# A nanobody against a polar patch of UDP-N-acetyl-D-glucosamine 6-dehydrogenase

How do you grip a surface that is already comfortable in water? Our site on UDP-N-acetyl-D-glucosamine 6-dehydrogenase is built from helix and loop, with acids, amides and lysines surrounding a few nonpolar side chains. Each polar group that a binder covers gives up water and needs a partner in return.

Here is the target: MNDLYGKLVEKKESLSLVGLGYVGMPIAVAFAKKINVIGYDLNEAKINLYKTGIDPTNEVGDEAIKSTTVEFTADETALRRAKFHIVAVPTPVYDDHTPDLSPVEGASRILGRNLTKGSVVVFESTVYPGVTEDICVPILEKVICPPKIVPV

And here is the starting nanobody: QVQLVESGGGSVQPGESLRLSCQASGRLSDIDLLAWYRQAPGKQRELVARIISGFPIKYGDSAWGRFTISRDNTRNTVYLQMTSLNVEDTAVYYCNGMRVSAGSNGENEEYWGRGTQVTVSS

Predicted starting complex, target first:
């Protein structure tokens, strides 16, 4: 096991959740029960509501937002404080069933500006959505991504 | 500055209906979040109903299925239609509004009414 898993468990390193939407928000809250989580979203109004203790989407509820230890932010430079990143932005499909990759590409550019050496990036859109407990068990260096983010 | 003034409270019998109104002194369309809260004596204030622009309406557990929140921007008024009232609905009802900051410079601006008493007694 590499040192990253131990540092996450000891709260010496942080995990980031990029995209606090329908999929990402429950994942962020679940991880925050065990480790330090930075929750990043571009939508400043939504982030401000989360900071007030309001869940505007009703996905996890106001009580969960008020009790969670997730650090909510729209400041992308906060991502530099994490070594493990989960990208949970949408991958919508067009009418011809081709994927719209612009949200994933946008998230990749944000991470590319802010990744540090030795960071791990996991794209949730290439794994089974909604299986948050399976995400907590392994801290692995495997990456499943449709566009490849090249560390270093 | 926005001021919120509630009206329509009063005493009713169980099973009856009551409609609360909240009049805003400024433009209601400038307020992103509008809500009704209530507080019974000796209890914590709880959410009754909430509208946030661009998001689904939320009802508190005690109000679900019985109460309806709505807004009328032309009259600068928020309504709470309450039906099937019971004794446990006795409380002071507060109108709440928030202008949610979209920029880095602003903080959310929150507004509260003084409340209107609703009493349900047999």
């Amino acid at each position: 096991m590499n040192d990253l898993y131990g540092k996450l468990v000891e709260k010496k390193e942080s995990l980031s959740l990029v995209g606090l939407g329908y999929v990402g928000m429950p994942i962020a809250v679940a991880f925050a029960k065990k480790i330090n989580v930075i929750g990043y979203d571009l939508n400043e109004a939504k982030i401000n509501l989360y900071k007030t203790g309001i869940d505007p989407t009703n996905e996890v509820g106001d009580e969960a937002i008020k009790s969670t230890t997730v650090e909510f932010t729209a400041d992308e430079t906060a991502l530099r404080r994490a070594k493990f990143h989960i990208v949970a932005v949408p991958t919508p499909v067009y009418d011809d069933h081709t994927p719209d990759l612009s949200p994933v590409e946008g998230a990749s550019r944000i991470l590319g500006r802010n990744l540090t050496k030795g960071s791990v990036v996991v794209f949730e859109s290439t794994v089974y959505p909604g299986v948050t407990e399976d995400i907590c068990v392994p801290i692995l260096e495997k990456v499943i991504c449709p566009p490849k983010i090249v560390p270093v | 500055q926005v001021q919120l003034v509630e009206s329509g409270g009063g005493s009713v019998q169980p099973g009856e209906s009551l409609r609360l109104s909240c009049q805003a002194s400024g433009r209601l369309s400038d307020i992103d979040l509008l809500a009704w809260y209530r507080q019974a004596p000796g209890k914590q204030r709880e959410l009754v109903a909430r509208i946030i622009s661009g998001f689904p309406i939320k009802y508190g557990d005690s109000a679900w299925g019985r109460f309806t929140i709505s807004r009328d921007n032309t009259r600068n008024t928020v309504y709470l239609q309450m039906t099937s009232l019971n004794v446990e609905d006795t409380a002071v009802y507060y109108c709440n509004g928030m202008r949610v900051s979209a920029g880095s410079n602003g903080e959310n601006e929150e507004y509260w009414g003084r409340g209107t008493q609703v009493t349900v007694s047999s």

Every structure and binding outcome we will discuss is computed, not measured. Residues are numbered sequentially along each chain, with no antibody numbering scheme.

At the start, the binder leans on two loops. In CDR2, Arg50 forms a salt bridge with target Asp62 and a hydrogen bond to the backbone of target Asp55. Binder Ile52 rests on target Pro56, Phe55 on target Pro56 and Thr57, and Lys58 on target Asn58. In CDR3, Val100 covers target Ala45 and Leu49, the Ser101 backbone hydrogen-bonds to target Asn48, and Asn108 to target Thr52. All mutations are in the binder, and each trial is built on, and compared with, the best design so far.

## Trial 1: Phe55→Trp

We first examine binding for the Phe55→Trp variant, and the prediction is rough parity with the starting design. Tryptophan keeps the packing on target Pro56 and Thr57 and also reaches target Lys46. That extra reach brings no clear advantage, so phenylalanine stays.

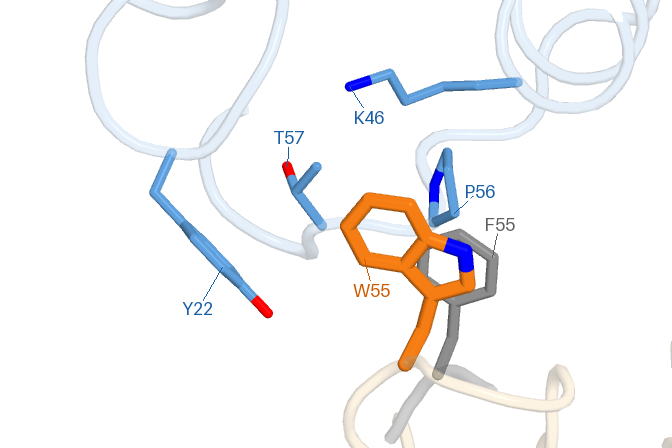
Phe55→Trp, with the old side chain in gray, the new one in orange, and target Tyr22, Lys46, Pro56 and Thr57 in blue. In every panel, a dashed line is a polar contact in that particular model; the text counts only contacts that most of the models share.

## Trial 2: Phe55→Gly/Met98→Leu

With Phe55→Gly/Met98→Leu, the binder is predicted to bind far less tightly. No reliable bound structure emerges, so we reason from the old contacts. Glycine removes the ring covering target Pro56 and Thr57, whereas Met98, in CDR3, only grazes target Thr52 and Ile54. The missing ring is the likelier cause, but the mutations come together, and both are dropped.

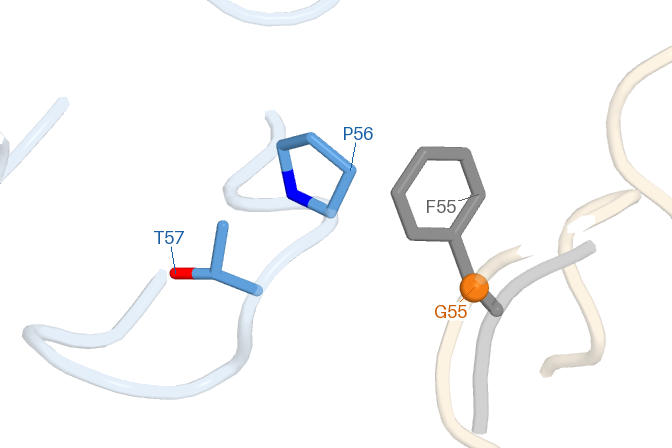
Phe55→Gly beside target Pro56 and Thr57.

## Trial 3: Leu33→Tyr/Asn108→Thr

Following Leu33→Tyr/Asn108→Thr, predicted binding is essentially unaltered. In CDR1, Leu33 only brushes target Leu49 and Ile54, while tyrosine settles against Ile54. Threonine at 108 trades the hydrogen bond to target Thr52 for packing. Elsewhere, binder Arg50 gains a hydrogen bond to target Asn58, and Val100 exchanges target Ala45 for Asn48. Gains and losses seem to cancel, and neither mutation is kept.

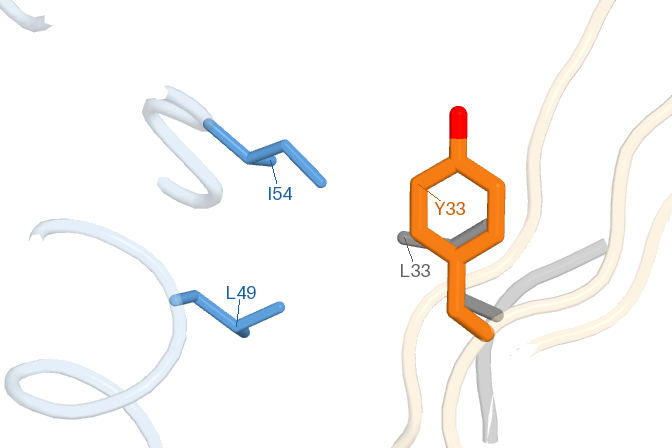
Leu33→Tyr beside target Leu49 and Ile54.

## Trial 4: Arg50→Tyr/Pro56→Leu/Val100→Pro

For the Arg50→Tyr/Pro56→Leu/Val100→Pro variant, the computed result is a large loss of binding, with no dependable placement on the target. Tyrosine cannot replace the salt bridge to target Asp62. The binder's own Pro56, in CDR2, lies lightly against target Pro56 and Asn58 and may shape its loop, while a new proline could distort CDR3 over target Ala45 and Leu49. Any of these could be responsible, and none goes forward.

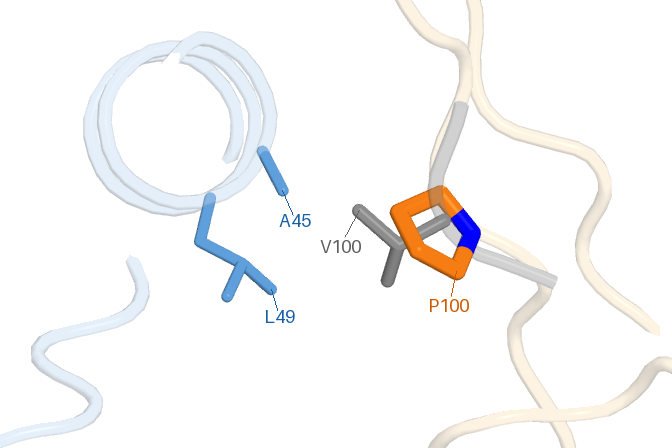
Val100→Pro, laid onto the earlier design's pose, with target Ala45 and Leu49.

## Trial 5: Ile52→Phe

With Ile52→Phe alone, the binder is expected to hold the target much more weakly. Isoleucine sits against target Pro56, and the variant has no trustworthy bound arrangement. Both side chains are hydrophobic, so the trouble is probably shape: a broad, rigid ring may not fit where a compact branched chain does. We keep isoleucine.

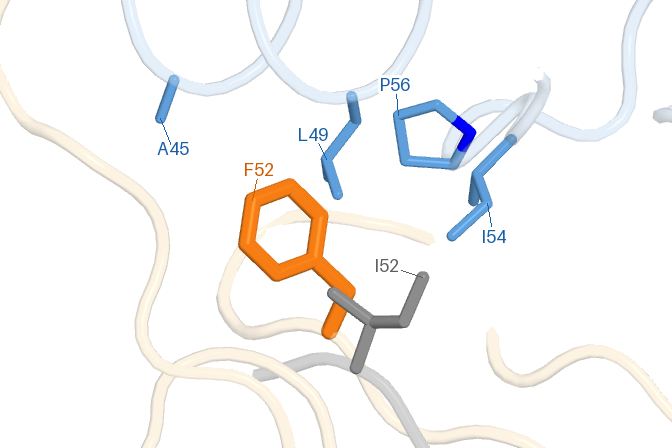
Ile52→Phe among target Ala45, Leu49, Ile54 and Pro56.

## Trial 6: Phe55→Ile/Gly103→Leu

Following Phe55→Ile/Gly103→Leu, modelled binding is sharply reduced, and the binder's position becomes uncertain. Isoleucine lacks the flat face that phenylalanine offers target Pro56 and Thr57. Leucine adds bulk in CDR3, where glycine just skims target Glu44. We again suspect the lost ring, although we cannot separate the mutations. Both are set aside.

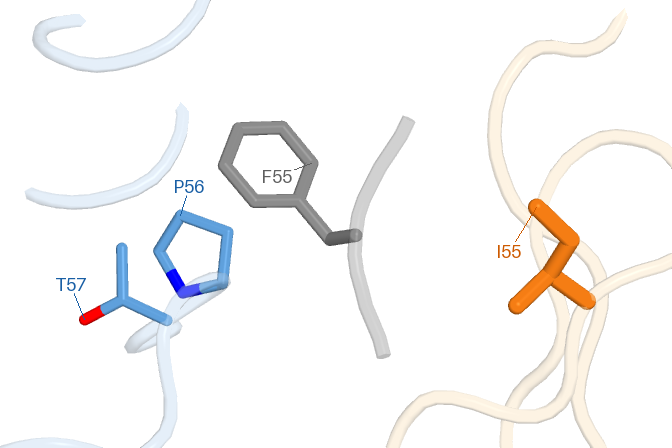
Phe55→Ile, superimposed on the earlier design's pose, with target Pro56 and Thr57.

## Trial 7: Leu33→Gln

Next we examine the Leu33→Gln variant, and predicted binding falls far below that of the best design so far. No convincing complex forms, even though leucine makes only glancing contact with target Leu49 and Ile54. Tyrosine is tolerated here in trial 3, so the position may need a substantial nonpolar surface, which glutamine's amide cannot supply. Leucine remains.

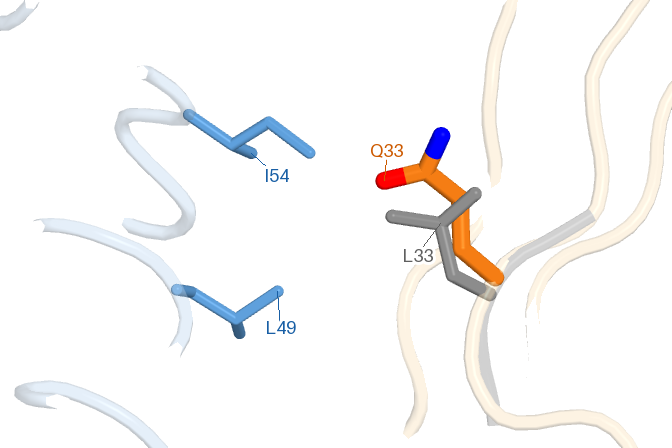
Leu33→Gln next to target Leu49 and Ile54.

## Trial 8: Lys58→Glu/Met98→Ile/Val100→Phe

With Lys58→Glu/Met98→Ile/Val100→Phe, the binder is predicted to bind far less tightly, and its new contacts cannot be read reliably. Glutamate reverses the charge beside target Asn58, on a stretch that also carries target Asp55 and Asp62. Isoleucine adds branching near target Thr52 and Ile54, and phenylalanine may crowd target Ala45 and Leu49. Repulsion and crowding are both plausible, and all three mutations are discarded.

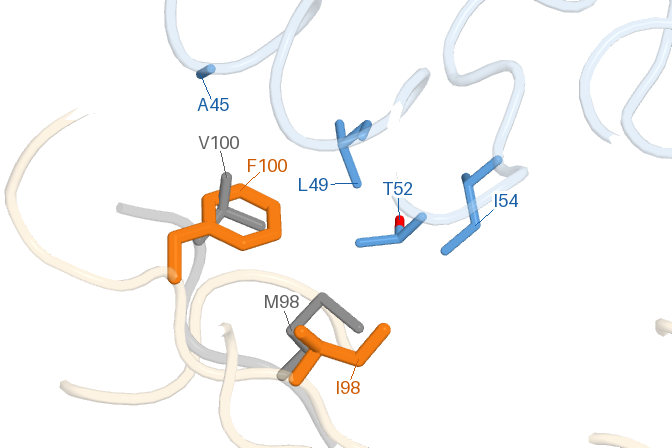
Met98→Ile/Val100→Phe with target Ala45, Leu49, Thr52 and Ile54.

## Trial 9: Pro56→Phe

Following Pro56→Phe, computed binding is greatly reduced, leaving no well-defined complex. This binder proline hardly meets target Pro56 and Asn58, so lost contacts explain little. Proline restricts the backbone, and it may hold CDR2 in a shape that presents its neighbors to the target. Alternatively, phenylalanine may simply be too large. Proline stays.

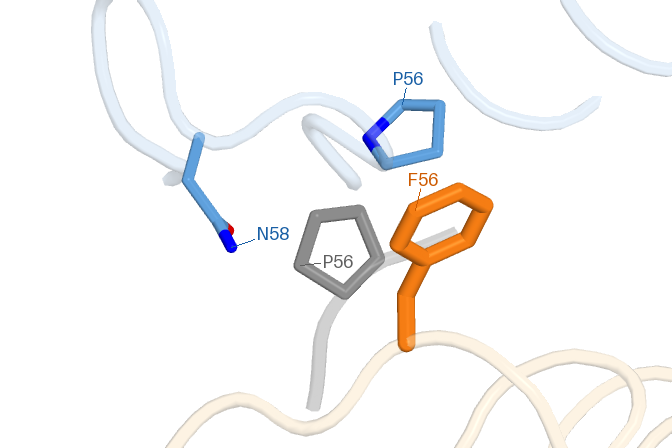
Binder Pro56→Phe, laid onto the earlier design's pose, with target Pro56 and Asn58.

## Trial 10: Arg50→Glu/Ser104→Asp

When we examine the Arg50→Glu/Ser104→Asp variant, the prediction is a heavy loss of binding, without a credible bound structure. Glutamate puts a negative charge where arginine pairs with target Asp62. Aspartate puts another in CDR3, where serine lightly touches target Glu44. Like charges probably repel at one or both places, and we keep neither mutation.

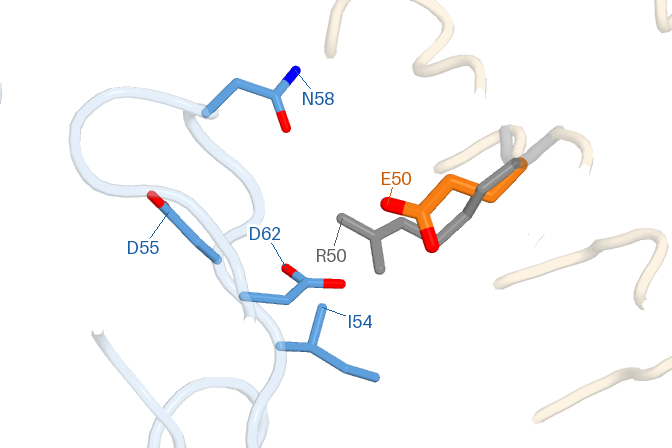
Arg50→Glu, overlaid on the earlier design's pose, with target Ile54, Asp55, Asn58 and Asp62.

## Trial 11: Val100→Leu/Asn108→Tyr

With Val100→Leu/Asn108→Tyr, the binder is predicted to bind about as tightly as before. Leucine still covers target Ala45 and Leu49, and tyrosine packs against target Asn48 and Thr52 in place of the hydrogen bond to Thr52. Target Asn48 now hydrogen-bonds to the backbone of binder Leu100 and Gly106 instead of Ser101. Binder Met98 gains packing on target Thr52, while Lys58 loses it on target Asn58. The interface rearranges for no net benefit, so we keep the starting design.

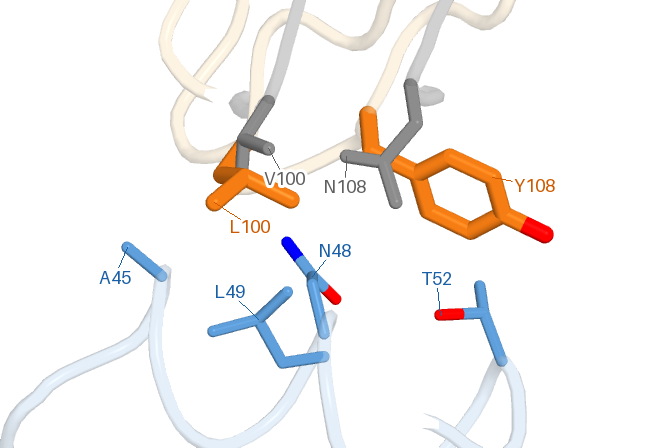
Val100→Leu/Asn108→Tyr with target Ala45, Asn48, Leu49 and Thr52.

## Trial 12: Phe55→Tyr

Following Phe55→Tyr, predicted binding is enhanced, and this becomes the best design so far. The ring still lies on target Pro56 and Thr57. The new contacts are elsewhere: binder Leu33 closes onto target Ile54, and Asn108 hydrogen-bonds to the backbone of target Asn48. The added hydroxyl has no evident partner. Perhaps it suits a wet edge of the interface and lets the binder seat a little differently.

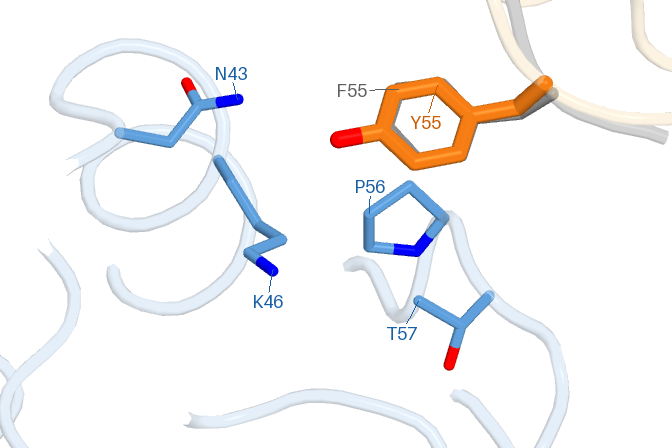
Phe55→Tyr with target Asn43, Lys46, Pro56 and Thr57.

## Trial 13: Arg50→Lys

For the Arg50→Lys variant, the computed result is a large loss of binding relative to our Tyr55 design. The positive charge survives, yet the binder no longer docks reliably. Arginine's longer side chain and flat guanidinium group engage target Asp62 and the Asp55 backbone together, and lysine's single amino group probably cannot match that geometry. Charge alone seems insufficient, and arginine stays.

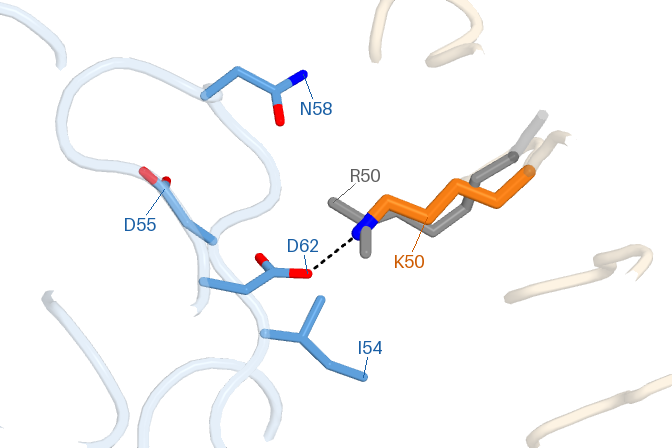
Arg50→Lys with target Ile54, Asp55, Asn58 and Asp62.

## Trial 14: Arg50→Met/Lys58→Leu/Ala102→Lys

With Arg50→Met/Lys58→Leu/Ala102→Lys, the binder is expected to bind far more weakly, and its placement is unresolved. Methionine cannot reproduce arginine's polar bonds to target Asp55 and Asp62. Leucine removes the charge beside target Asn58, while lysine adds one in CDR3, where alanine skims target Glu44 and Asn48. Trial 13 makes the lost arginine our main suspect without clearing the others. None is retained.

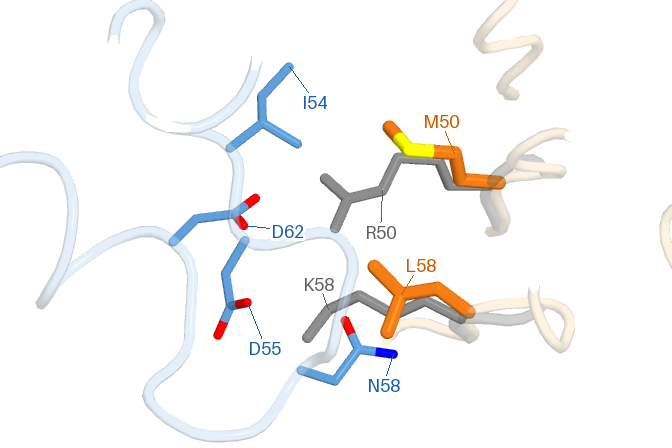
Arg50→Met/Lys58→Leu, laid onto the earlier design's pose, with target Ile54, Asp55, Asn58 and Asp62.

## Trial 15: Ala102→Thr/Ser104→Arg

Following Ala102→Thr/Ser104→Arg, modelled binding is enhanced, and both mutations join Tyr55 in the best design so far. Serine only brushes target Glu44 and Lys51. Arginine forms salt bridges with target Glu44 and Asp75, lies against Asp75, and hydrogen-bonds to the backbone of target Ala74. Threonine at 102 stays on the fringe of target Glu44, Ala45 and Asn48. The contacts point to a long cation reaching an acidic patch, although neither mutation is tested alone.

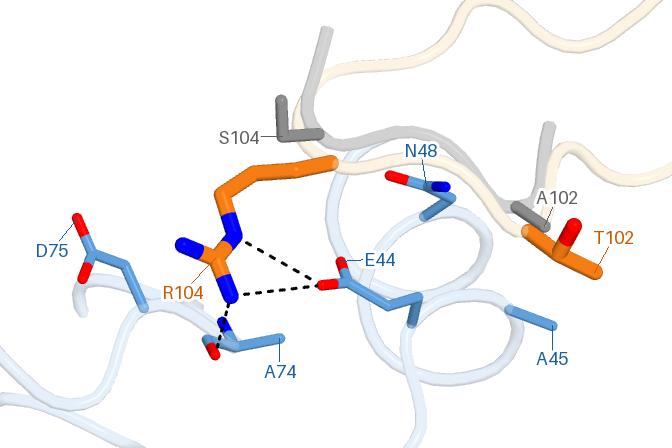
Ala102→Thr/Ser104→Arg with target Glu44, Ala45, Asn48, Ala74 and Asp75.

## Trial 16: Ser101→Ala/Arg104→Pro/Asn105→Ser

We examine binding for the Ser101→Ala/Arg104→Pro/Asn105→Ser variant, and the prediction is a loss. Alanine keeps the hydrogen bond to target Asn48, which uses the binder's backbone. Proline, however, gives up arginine's hold on target Glu44, Ala74 and Asp75, and serine loses the hydrogen bond from binder Asn105 to target Lys51.

Elsewhere, binder Met98 no longer packs against target Ile54, and the Gly103 backbone and Asn108 lose hydrogen bonds to target Asn48. CDR3 seems to loosen broadly, and we drop all three mutations.

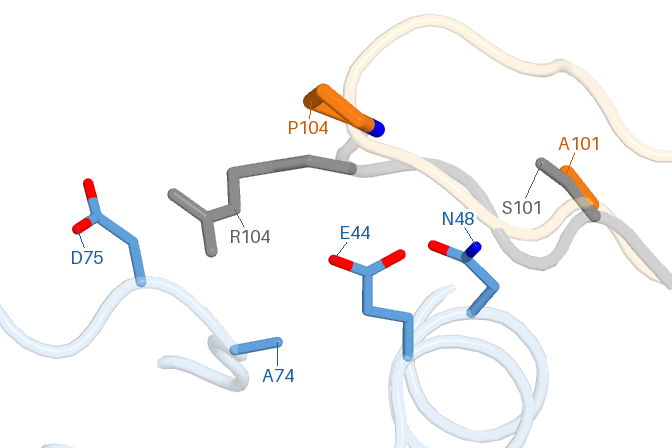
Ser101→Ala/Arg104→Pro with target Glu44, Asn48, Ala74 and Asp75.

## Trial 17: Ile31→Leu/Ser53→Thr/Gly103→Arg

With Ile31→Leu/Ser53→Thr/Gly103→Arg, the binder is predicted to bind more tightly, and all three mutations are carried forward. Positions 31 in CDR1 and 53 in CDR2 have no consistent target contact before or after. Arginine at 103 keeps glycine's backbone hydrogen bond to target Asn48, and the neighboring Arg104 backbone gains one to target Glu44. A better-seated loop or extra positive charge near an acidic surface might help, but the contacts do not tell us which mutation matters.

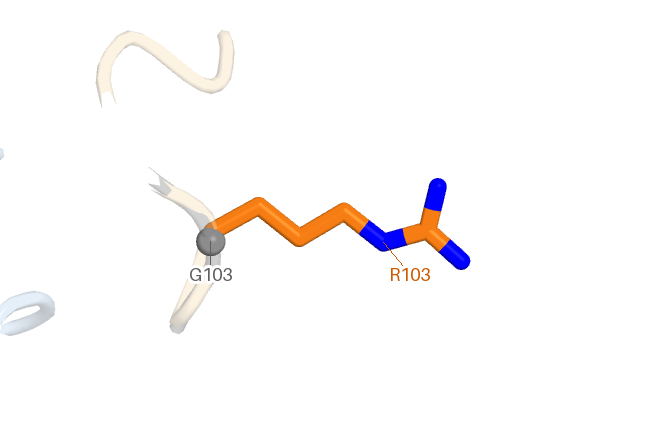
Gly103→Arg, with no target residue close enough to be drawn.

## Trial 18: Arg50→Lys/Pro56→Leu/Val100→Leu

Following Arg50→Lys/Pro56→Leu/Val100→Leu, predicted binding is severely reduced, with no reliable complex to inspect. Lysine alone is damaging in trial 13, probably by upsetting the bonds to target Asp55 and Asp62. Replacing the binder's proline, which grazes target Tyr22, Pro56 and Asn58, may add to the harm. Leucine over target Ala45 and Leu49 is tolerated in trial 11, making it the weakest suspect. We keep none of them.

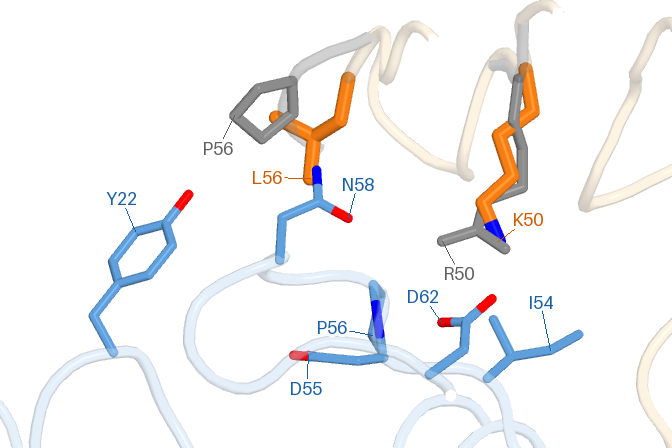
Arg50→Lys/Pro56→Leu, overlaid on the earlier design's pose, with target Tyr22, Ile54, Asp55, Pro56, Asn58 and Asp62.

## What this target wants from a binder

The best design overall comes from trial 17 and is predicted to bind far better than the start, with a confidently modelled interface. It carries Ile31→Leu/Ser53→Thr/Phe55→Tyr/Ala102→Thr/Gly103→Arg/Ser104→Arg.

Here is its sequence: QVQLVESGGGSVQPGESLRLSCQASGRLSDLDLLAWYRQAPGKQRELVARIITGYPIKYGDSAWGRFTISRDNTRNTVYLQMTSLNVEDTAVYYCNGMRVSTRRNGENEEYWGRGTQVTVSS

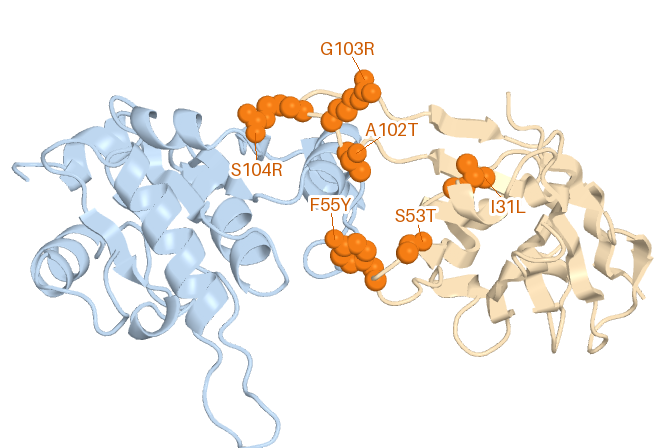
The whole final complex, with the target in pale blue, the binder in pale orange, and side chains that differ from the start as orange spheres.

The predictions favor arginines that meet the site's acids: binder Arg50 for target Asp62 and the Asp55 backbone, and Arg104 for target Glu44, Asp75 and the Ala74 backbone. On the nonpolar surface, they favor moderately sized hydrophobic residues, with binder Leu33 and Met98 on target Ile54, Ile52 on target Pro56, and Val100 on target Ala45 and Leu49. Binder position 55 does best with an aromatic ring, preferably tyrosine, and Lys58 rests on target Asn58. CDR3 supplies polar partners, bonding to target Asn48 through Asn108 and the backbone at 101 and 103, and to target Lys51 through Asn105. Position 108 appears fairly accommodating.

The predictions argue against replacing binder Arg50, even with lysine, and against phenylalanine at 52 or 56 and glutamine at 33. Less directly, because those mutations come in combination, they disfavor removing the ring at 55, placing acids near the target's acids, and introducing proline at 100 or 104.